# Mutations in an antibody Fv modelled against a GPW/gp25 family protein

The surface covered by the antibody combined one face of a helix near the target's N terminus with a stretch of strand near its C terminus. The target was a GPW/gp25 family protein from Kordiimonadales, possibly a single domain of it. All structures and outcomes here were computed, so the binding effects, however plausible, remain unmeasured predictions.

Target sequence: MVTLEEDIVQSLIILLGTTPGERPMRPDYGCDLHRYLFEELDDSLCRYLRNLIQIAINRYEPRIDLNSVEYRADTAIGLIEFDIVYSVRTTSKVGNIVYPLYLEGGQPA

Starting Fv: VH: QVQLVESGGNVVQPGRSLRLSCTASGFTISLYAMHWVRQAPDKGLEWVAIIIAIEGRTFYADSVKGRFTISRDNSKDTLYLQMNSLRAEDTAVYYCAKDLTYLSRSGDMDVWGQGTTVTVSS VL: DIQMTQSPSTLSASVGDRVTITCRASQSVGSSLAWYQQKPGKAPKLLIYKASTLHSGVPSRFSGSGSGTEFTLTISGLQPDDFATYYCQQSSSTITFGQGTKVEIK

The two are predicted to dock like this:
């Protein structure tokens, strides 16, 4: 059995992990994070990806109000963590996930 | 009622293998990073391994790297630690623990099991 | 690996005392620092995370402070339930624990 909280988290995982065009019936559903997997990790990329996340969530997860998306980069392992904080509209409870994106480009072996 | 229960601890000879299990109830294990932490008799805590949520990447302490493997079975909400080539210094109580925040690898472990004891002696 | 050093190793205190435990990191861990309480024969219990955030259900007499390389756990008005061993833990790189601080009744 999946609670409302867990269902929203799973929905966000699917949304952020889906490349636009993968869903024929909803071709703009998703978030184009994987297009940038081979880019060099820098602050400009992080801010751009944060904006993509904000747009996708606001468009495709109607059960929440998005409060913030902050990011933290770990250049040693090529990781960007997006700290996503939201409020569930029906309960007013605050939810939080930390969505990881592992980059493969621009990192020395 | 969120709960973790470890099992599989035993007395084994050096060089042997043992697999620990950790069964979760009250939450979906796949939504959290999960840890193994051990504590030798009358000693402090030593982090052993983590498996993270989305990709399921794994990381290990240097003392166990190459010998231990963390894994999970999401359909059973069960975490595992496969321990190969056991040594006397692996003797400890082994805890599994849940990371606090969804998807995060923060290392903030809010729910712990009661531990299972592994003794490696000849 | 980042080494975590706690002081003191053992501390004797009376009920009602203000107790301070220090944790030092060998290199900066930012605010990625947690504190745990452990009683004999029991699993650790999370008290503080992100250096200063009190975990749900933890009494307000517990507080944490610090950033970078030096951190403190403070217990204001020690209670009988607080006699235990306390561990700091960094998670900036891998995960390492301090060696522990035992708080004993005086």
């Amino acid at each position: 059995m999946v609670t409302l909280e867990e269902d929203i988290v799973q929905s966000l995982i699917i949304l952020l992990g889906t490349t636009p065009g993968e869903r024929p019936m909803r071709p703009d559903y998703g978030c184009d994070l994987h297009r940038y997997l081979f880019e060099e990790l820098d602050d400009s990329l992080c801010r751009y990806l944060r904006n993509l996340i904000q747009i996708a969530i606001n468009r495709y997860e109607p059960r929440i109000d998005l409060n913030s998306v902050e990011y933290r980069a770990d250049t040693a392992i090529g990781l960007i963590e997006f700290d996503i904080v939201y409020s569930v509209r029906t309960t007013s409870k605050v939810g939080n996930i930390v969505y990881p994106l592992y980059l493969e480009g621009g990192q020395p072996a | 009622q969120v709960q973790l229960v470890e099992s599989g601890g035993n007395v084994v000879q050096p060089g042997r293998s043992l697999r620990l299990s950790c069964t979760a109830s009250g939450f979906t294990i796949s939504l959290y990073a999960m840890h193994w932490v051990r504590q030798a008799p009358d000693k402090g805590l030593e982090w052993v391994a983590i498996i993270i949520a989305i990709e399921g990447r794994t990381f290990y302490a240097d003392s166990v790297k190459g010998r231990f493997t963390i894994s999970r079975d999401n359909s059973k909400d069960t975490l595992y630690l496969q321990m190969n080539s056991l040594r006397a210094e692996d003797t400890a109580v082994y805890y599994c623990a849940k990371d606090l925040t969804y998807l995060s690898r923060s290392g903030d472990m809010d729910v712990w099991g009661q531990g299972t004891t592994v003794t490696v002696s000849s | 690996d980042i080494q975590m050093t706690q002081s003191p190793s053992t501390l004797s205190a009376s009920v009602g005392d203000r107790v301070t435990i220090t944790c030092r990191a060998s290199q900066s861990v930012g605010s990625s620092l947690a504190w745990y309480q452990q009683k004999p024969g029991k699993a650790p219990k999370l008290l503080i995370y992100k250096a200063s955030t009190l975990h749900s259900g933890v009494p307000s007499r517990f507080s944490g402070s610090g950033s970078g390389t030096e951190f403190t756990l403070t217990i204001s008005g020690l209670q009988p339930d607080d006699f235990a061993t306390y561990y700091c833990q960094q998670s900036s790189s891998t995960i390492t624990f301090g060696q522990g601080t035992k708080v004993e009744i005086k």

Residues were numbered sequentially along each chain, not by an antibody convention. Initially, CDR-H1 lay on the target helix at Glu6, Val9 and Gln10. CDR-H2 reached target Ile13 and Tyr99, Pro100 and Tyr102, while CDR-H3 ran along target Asn96 to Tyr99 and also touched the helix. Each design was made from, and compared with, the best one so far, called the working design.

Design 1. Heavy-chain Arg105Phe replaced a CDR-H3 arginine that lightly touched target Ile77, Leu79, Glu81 and Tyr102. Predicted affinity fell sharply, and the starting Fv remained the working design. The complex could not be modelled reliably. A rigid, uncharged ring may have been a poor substitute for a flexible, positive side chain beside target Glu81.

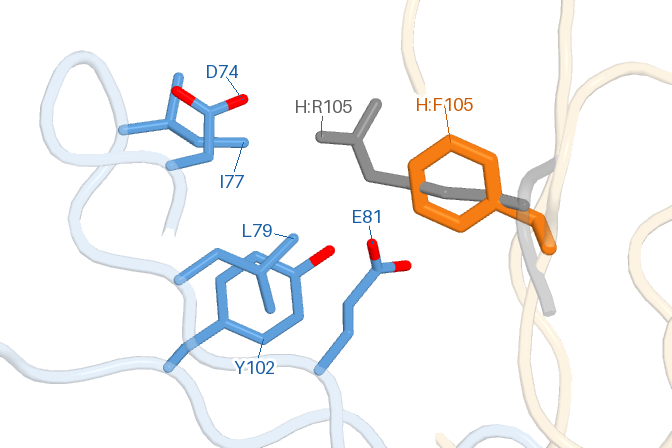
Heavy-chain Arg105Phe laid onto the earlier pose near target Ile77, Leu79, Glu81 and Tyr102, with the old side chain gray, the new one orange and target residues blue. In every panel, a dashed line is a polar contact in that particular model; the text counts only contacts that most of the models share.

Design 2. Heavy-chain Arg105Ser put a small polar residue at the same site, next to target Leu79 and Glu81. Again the result was a large fall in predicted affinity, and the mutation was dropped. No dependable binding mode emerged. Since neither a bulky nor a small neutral residue served, arginine's reach and charge probably mattered more than its light contacts suggested.

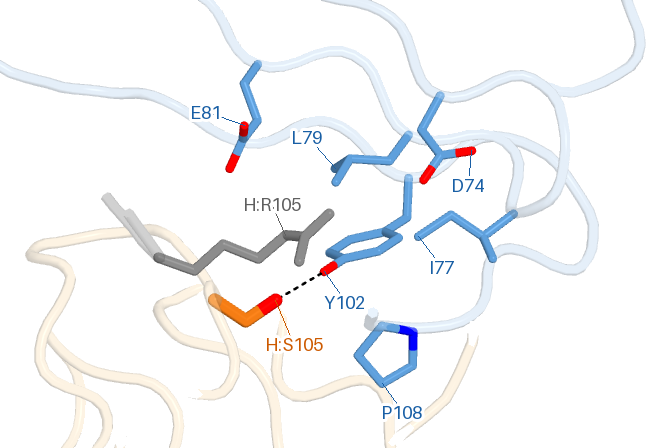
Heavy-chain Arg105Ser with target Ile77, Leu79, Glu81 and Tyr102.

Design 3. Heavy-chain Phe59Trp enlarged a CDR-H2 ring that grazed target Tyr102. Predicted affinity was essentially unchanged, so phenylalanine stayed. The tryptophan rested more fully against the tyrosine, suggesting that there was room for a larger aromatic group but little to gain from it.

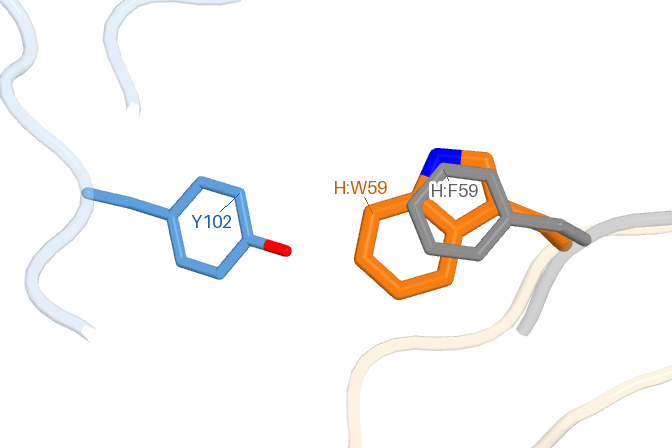
Heavy-chain Phe59Trp beside target Tyr102.

Design 4. Heavy-chain Arg57Tyr altered the CDR-H2 arginine that lay against target Tyr102. This mutation lowered predicted affinity greatly and was set aside. The Fv's placement became uncertain. Arginine can lay its flat, charged end on an aromatic ring, an arrangement that a stiffer, neutral tyrosine may not have reproduced.

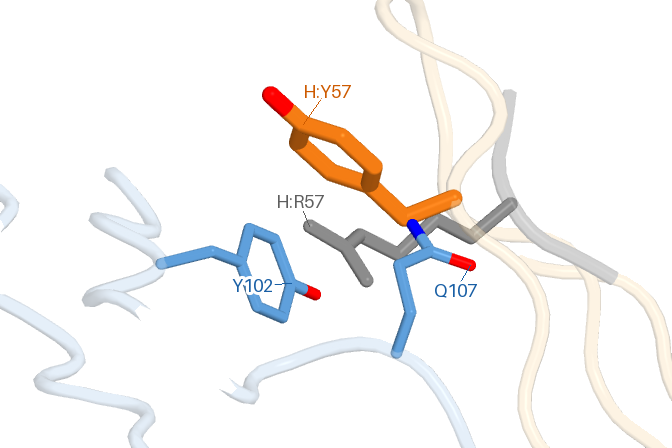
Heavy-chain Arg57Tyr with target Tyr102 and Gln107.

Design 5. Heavy-chain Glu55Ser shortened and neutralized a CDR-H2 residue in marginal contact with target Tyr102. Predicted affinity fell steeply, and glutamate was retained. There was no trustworthy model of the new interface, and so faint an original contact did not explain the size of the loss.

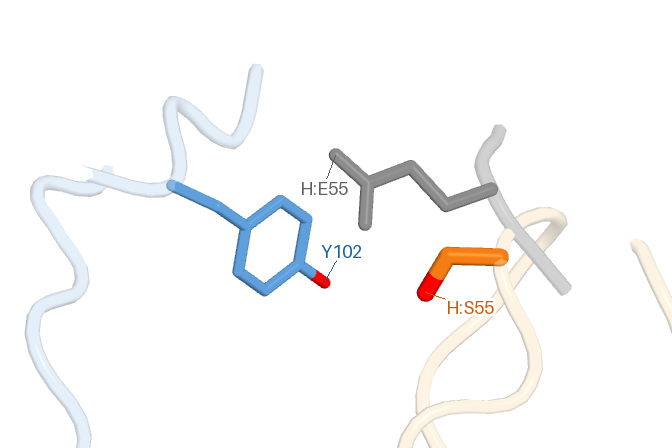
Heavy-chain Glu55Ser near target Tyr102.

Design 6. Heavy-chain Glu55Gln exchanged the same glutamate, at the edge of target Tyr102, for an amide of similar size. A large fall in predicted affinity ruled this out too. The binding mode was again unresolved. Glutamine preserved length and serine did not, so their shared loss of negative charge was the likelier cause.

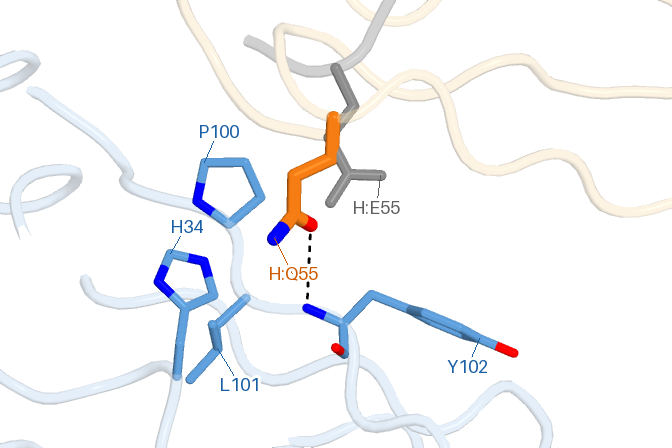
Heavy-chain Glu55Gln with target His34, Pro100, Leu101 and Tyr102.

Design 7. Heavy-chain Phe59Leu substituted an aliphatic side chain for the ring that brushed target Tyr102. Predicted affinity fell, and the working design stood. Leucine made no lasting target contact, and heavy-chain Leu31 lost target Gln10. Heavy-chain Thr101 gained contact with target Val98, heavy-chain Tyr102 a backbone hydrogen bond with target Asn96, and heavy-chain Ser104 a hydrogen bond to target Glu81, but these evidently did not compensate. With tryptophan tolerated, the position appeared to prefer an aromatic ring.

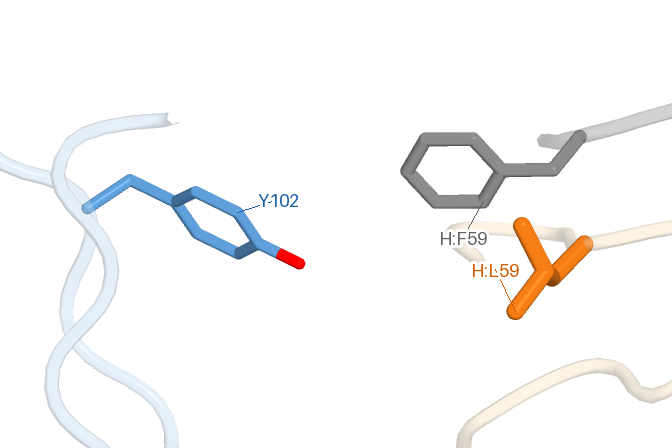
Heavy-chain Phe59Leu beside target Tyr102.

Design 8. Heavy-chain Arg57Leu placed a branched hydrophobic residue where arginine had rested on target Tyr102. The design was far lower in predicted affinity and was discarded. Its orientation on the target was poorly defined. Together with the tyrosine result, this implied that nonpolar contact alone could not replace arginine's length and charge.

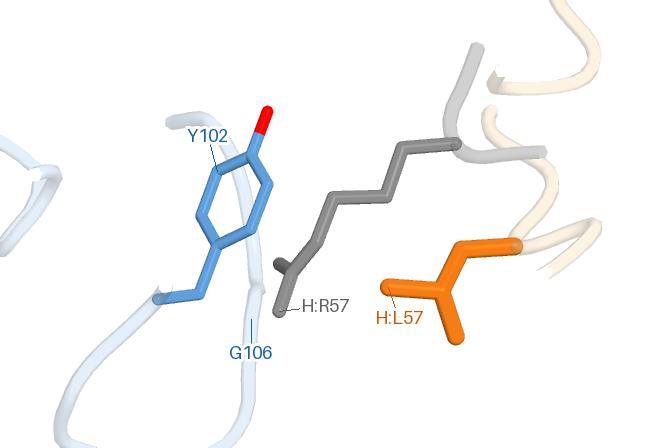
Heavy-chain Arg57Leu with target Tyr102 and Gly106.

Design 9. Heavy-chain Leu103Arg changed the CDR-H3 leucine nestled against target Ile13, Ile97 and Tyr99. Predicted affinity fell by a wide margin, and leucine was kept. No credible complex was obtained. Forcing a charge into this hydrophobic patch between helix and strand would probably have stripped it of water without supplying a partner.

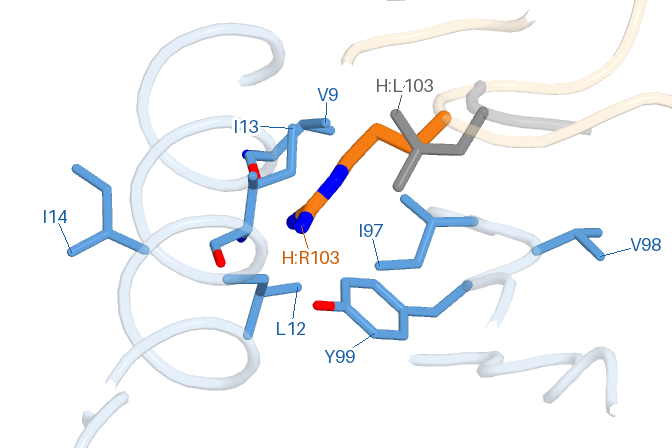
Heavy-chain Leu103Arg laid onto the earlier pose among target Val9, Ile13, Ile97 and Tyr99.

Design 10. Heavy-chain Tyr102Trp enlarged a CDR-H3 residue that contacted target Glu5, Val9 and Ile97 and formed a backbone-to-backbone hydrogen bond with target Val98. The mutation brought a steep fall in predicted affinity and was not adopted. Its contacts could not be assigned with confidence. The wider indole may have fitted poorly against the helix, disturbing the backbone pairing as well.

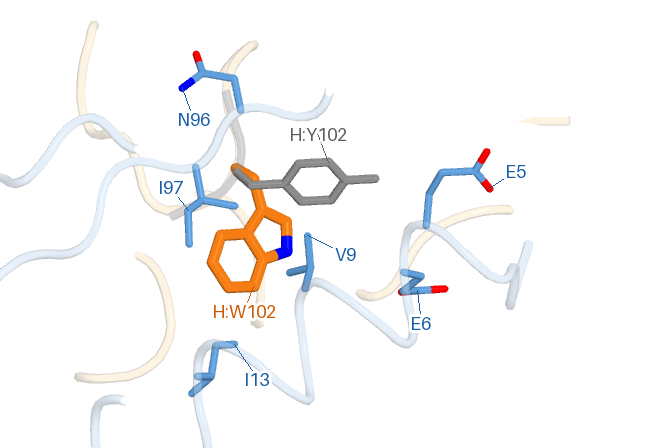
Heavy-chain Tyr102Trp with target Glu5, Val9, Asn96 and Ile97.

Design 11. Heavy-chain Thr101Val exchanged a hydroxyl for a methyl group on the CDR-H3 residue lying against target Asn96. Predicted affinity fell heavily, leaving the working design as it was. The modelled placement was unreliable. Because valine closely matches threonine in shape, the hydroxyl may have been needed beside the polar asparagine or within the loop.

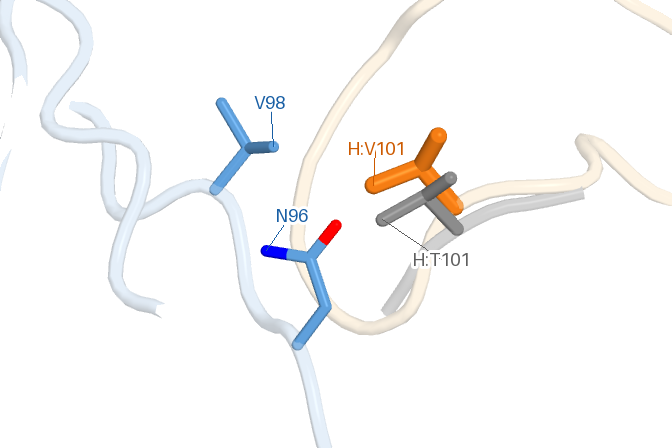
Heavy-chain Thr101Val laid onto the earlier pose near target Asn96 and Val98.

Design 12. Heavy-chain Thr101Ser kept the hydroxyl next to target Asn96 but removed the methyl group. Here too predicted affinity fell far, and threonine stayed. No well-defined complex resulted. The valine and serine results suggested that both the hydroxyl and the branched shape contributed, perhaps by holding CDR-H3 in position.

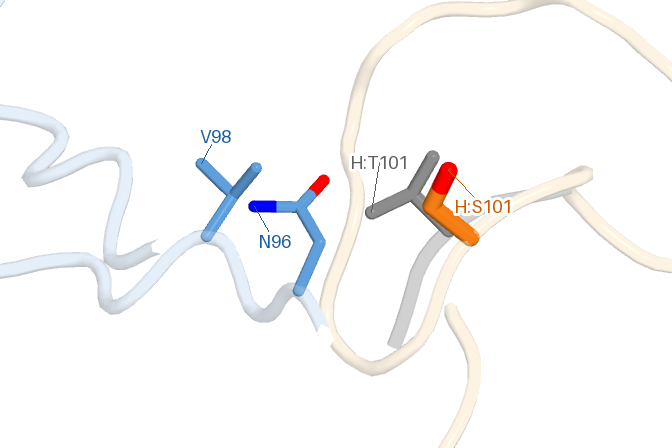
Heavy-chain Thr101Ser with target Asn96 and Val98.

Design 13. Heavy-chain Ile52Phe introduced a ring at a CDR-H2 position that only skimmed target Tyr102. A large fall in predicted affinity followed, and the mutation was abandoned. The Fv found no convincing position on the target. The ring may have crowded neighboring loop residues, although the light original contact offered little evidence.

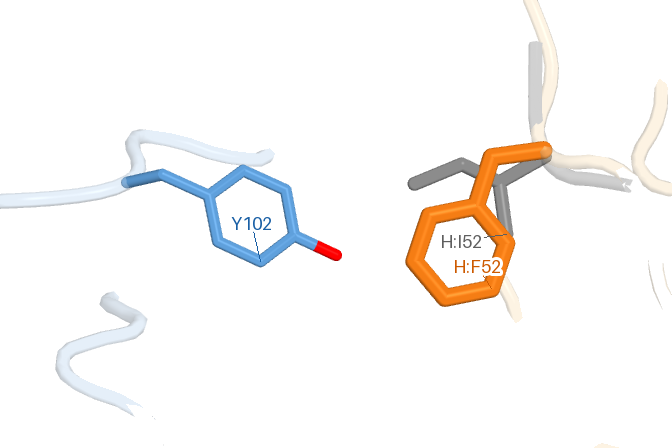
Heavy-chain Ile52Phe laid onto the earlier pose beside target Tyr102.

Design 14. Heavy-chain Thr28Lys replaced the CDR-H1 threonine that hydrogen-bonded to target Glu6 through both backbone and side chain. Predicted affinity fell greatly, so the starting Fv was still the working design. The interface could not be established. Although lysine complements glutamate in charge, its long, mobile side chain probably could not reproduce threonine's short-range hydrogen bonding.

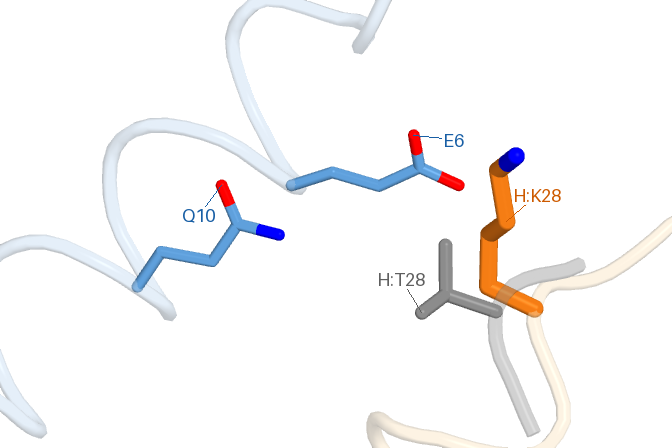
Heavy-chain Thr28Lys with target Glu6 and Gln10.

Design 15. Heavy-chain Gly56Asp added an acidic side chain at a CDR-H2 position with no persistent target contact. Predicted affinity rose, and this became the working design. The aspartate did not engage the target either, but the Fv shifted. Heavy-chain Ile52 gained contact with target Pro100, and heavy-chain Ile54 now lay against target Tyr102 and hydrogen-bonded to it through its own backbone. Heavy-chain Thr28 lost its backbone bond to target Glu6, and heavy-chain Leu31 lost target Gln10. The benefit was presumably indirect, perhaps from restricting the shape of CDR-H2.

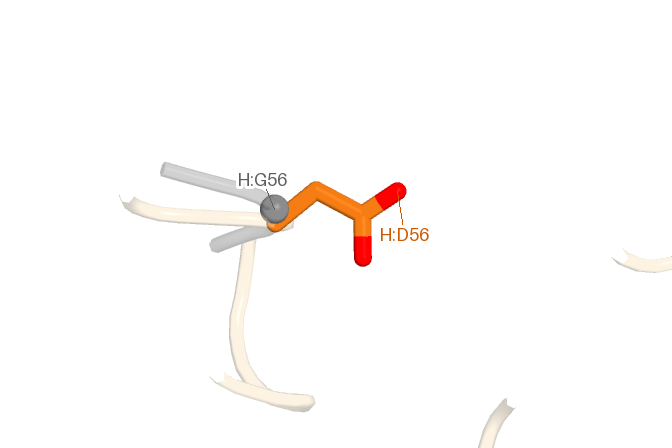
Heavy-chain Gly56Asp, with no target residue near enough to be drawn.

Design 16. Light-chain Ser92Arg lengthened a CDR-L3 residue that lightly touched target Arg72, Ala73 and Asp74. The mutation raised predicted affinity and was carried forward with heavy-chain Gly56Asp. The arginine hydrogen-bonded to the backbone of target Ala73, while light-chain Ser91 lost its hydrogen bond to target Arg72 and heavy-chain Leu103 lost contact with target Tyr99. Greater reach and a positive charge near target Asp74 plausibly outweighed those losses.

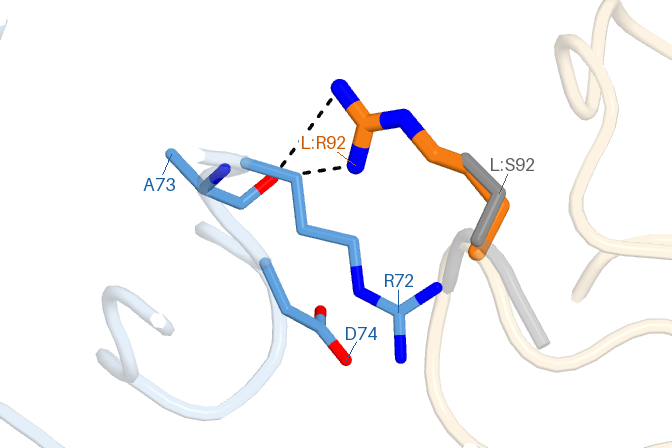
Light-chain Ser92Arg with target Arg72, Ala73 and Asp74.

Design 17. Heavy-chain Asp99Gly removed a side chain at the base of CDR-H3 that had no regular contact with the target. Predicted affinity rose, and the mutation joined the working design. Glycine also stayed clear of the target, but the Fv moved again. Heavy-chain Thr28 regained its backbone bond to target Glu6, and heavy-chain Leu31 gained contact with target Val9 and Gln10. Target Tyr102 lost its contacts with heavy-chain Ile52 and Glu55 and its bond to the heavy-chain Ile54 backbone. Added loop flexibility or removal of the charge may have let the Fv settle onto the helix.

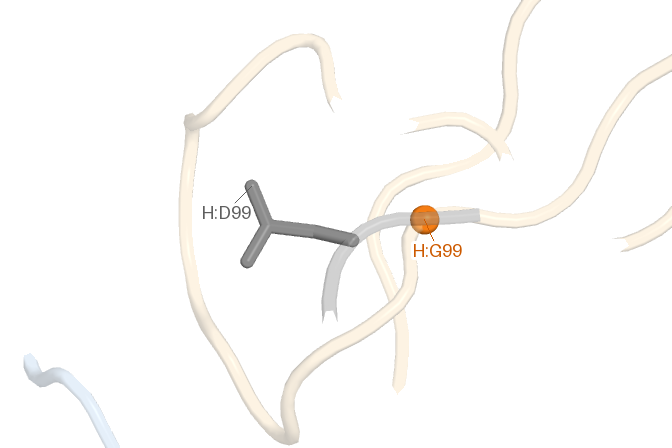
Heavy-chain Asp99Gly, with no target residue within drawing range.

Design 18. Heavy-chain Phe59Trp was made in the updated working design, where phenylalanine now sat firmly against target Tyr102. Predicted affinity held about level, and the mutation was not kept. Tryptophan made the same contact, again suggesting that either ring sufficed.

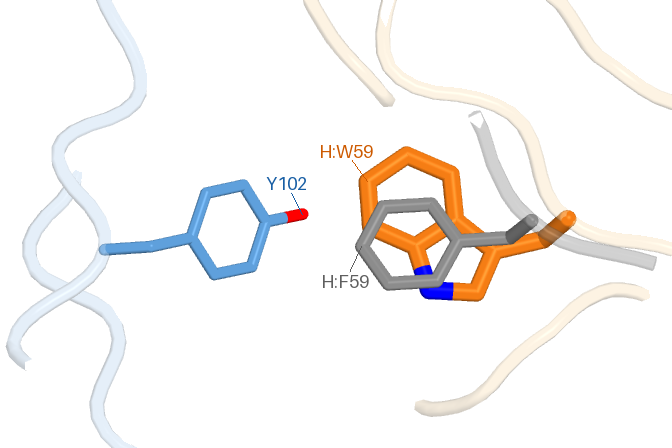
Heavy-chain Phe59Trp in the updated background, beside target Tyr102.

The best design overall was design 17, which carried heavy-chain Gly56Asp + heavy-chain Asp99Gly + light-chain Ser92Arg. Its predicted affinity was far above that of the starting Fv, and its interface was modelled with confidence.

Final Fv: VH: QVQLVESGGNVVQPGRSLRLSCTASGFTISLYAMHWVRQAPDKGLEWVAIIIAIEDRTFYADSVKGRFTISRDNSKDTLYLQMNSLRAEDTAVYYCAKGLTYLSRSGDMDVWGQGTTVTVSS VL: DIQMTQSPSTLSASVGDRVTITCRASQSVGSSLAWYQQKPGKAPKLLIYKASTLHSGVPSRFSGSGSGTEFTLTISGLQPDDFATYYCQQSRSTITFGQGTKVEIK

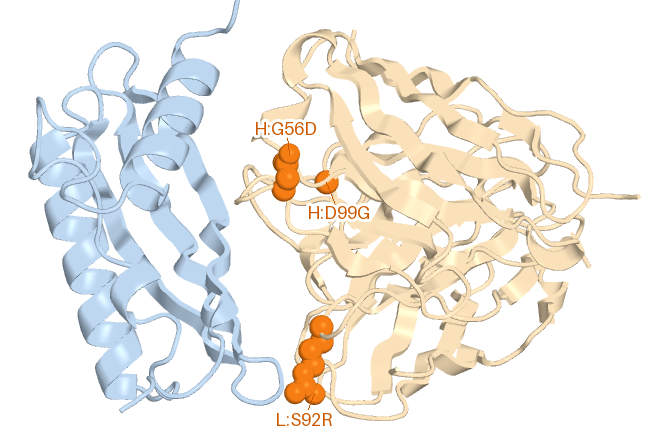
The final complex, with the target pale blue, the Fv pale orange and the side chains that differ from the start shown as orange spheres.

For this target, the predictions favored a hydrophobic center with backbone pairing along the strand. Heavy-chain Tyr102 and Leu103 covered target Val9 and Ile97, with the leucine also reaching target Ile13, while the backbones of heavy-chain Tyr102 and Ser104 bonded to that of target Val98. On the helix, a short hydroxyl side chain at heavy-chain 28 suited target Glu6, with heavy-chain Leu31 alongside. Heavy-chain Ile54 covered target Ile13, Tyr99 and Pro100, and an aromatic ring at heavy-chain 59 suited target Tyr102.

Around that center, the predictions favored long, charged side chains. In the final model, heavy-chain Glu55 hydrogen-bonded to target His34, heavy-chain Arg57 lay on target Tyr102 and formed a salt bridge with target Glu104, and light-chain Arg92 formed a salt bridge with target Asp74. Heavy-chain Arg105 rested on target Leu79, Glu81 and Pro100. Away from direct contact, aspartate at heavy-chain 56 and glycine at heavy-chain 99 were preferred, probably for their effects on the loops. The changes to avoid, by prediction, were neutralizing heavy-chain 55, 57 or 105, placing a positive charge at heavy-chain 28 or 103, enlarging heavy-chain 52 or 102, removing the ring at heavy-chain 59, and replacing heavy-chain Thr101 even with a close relative.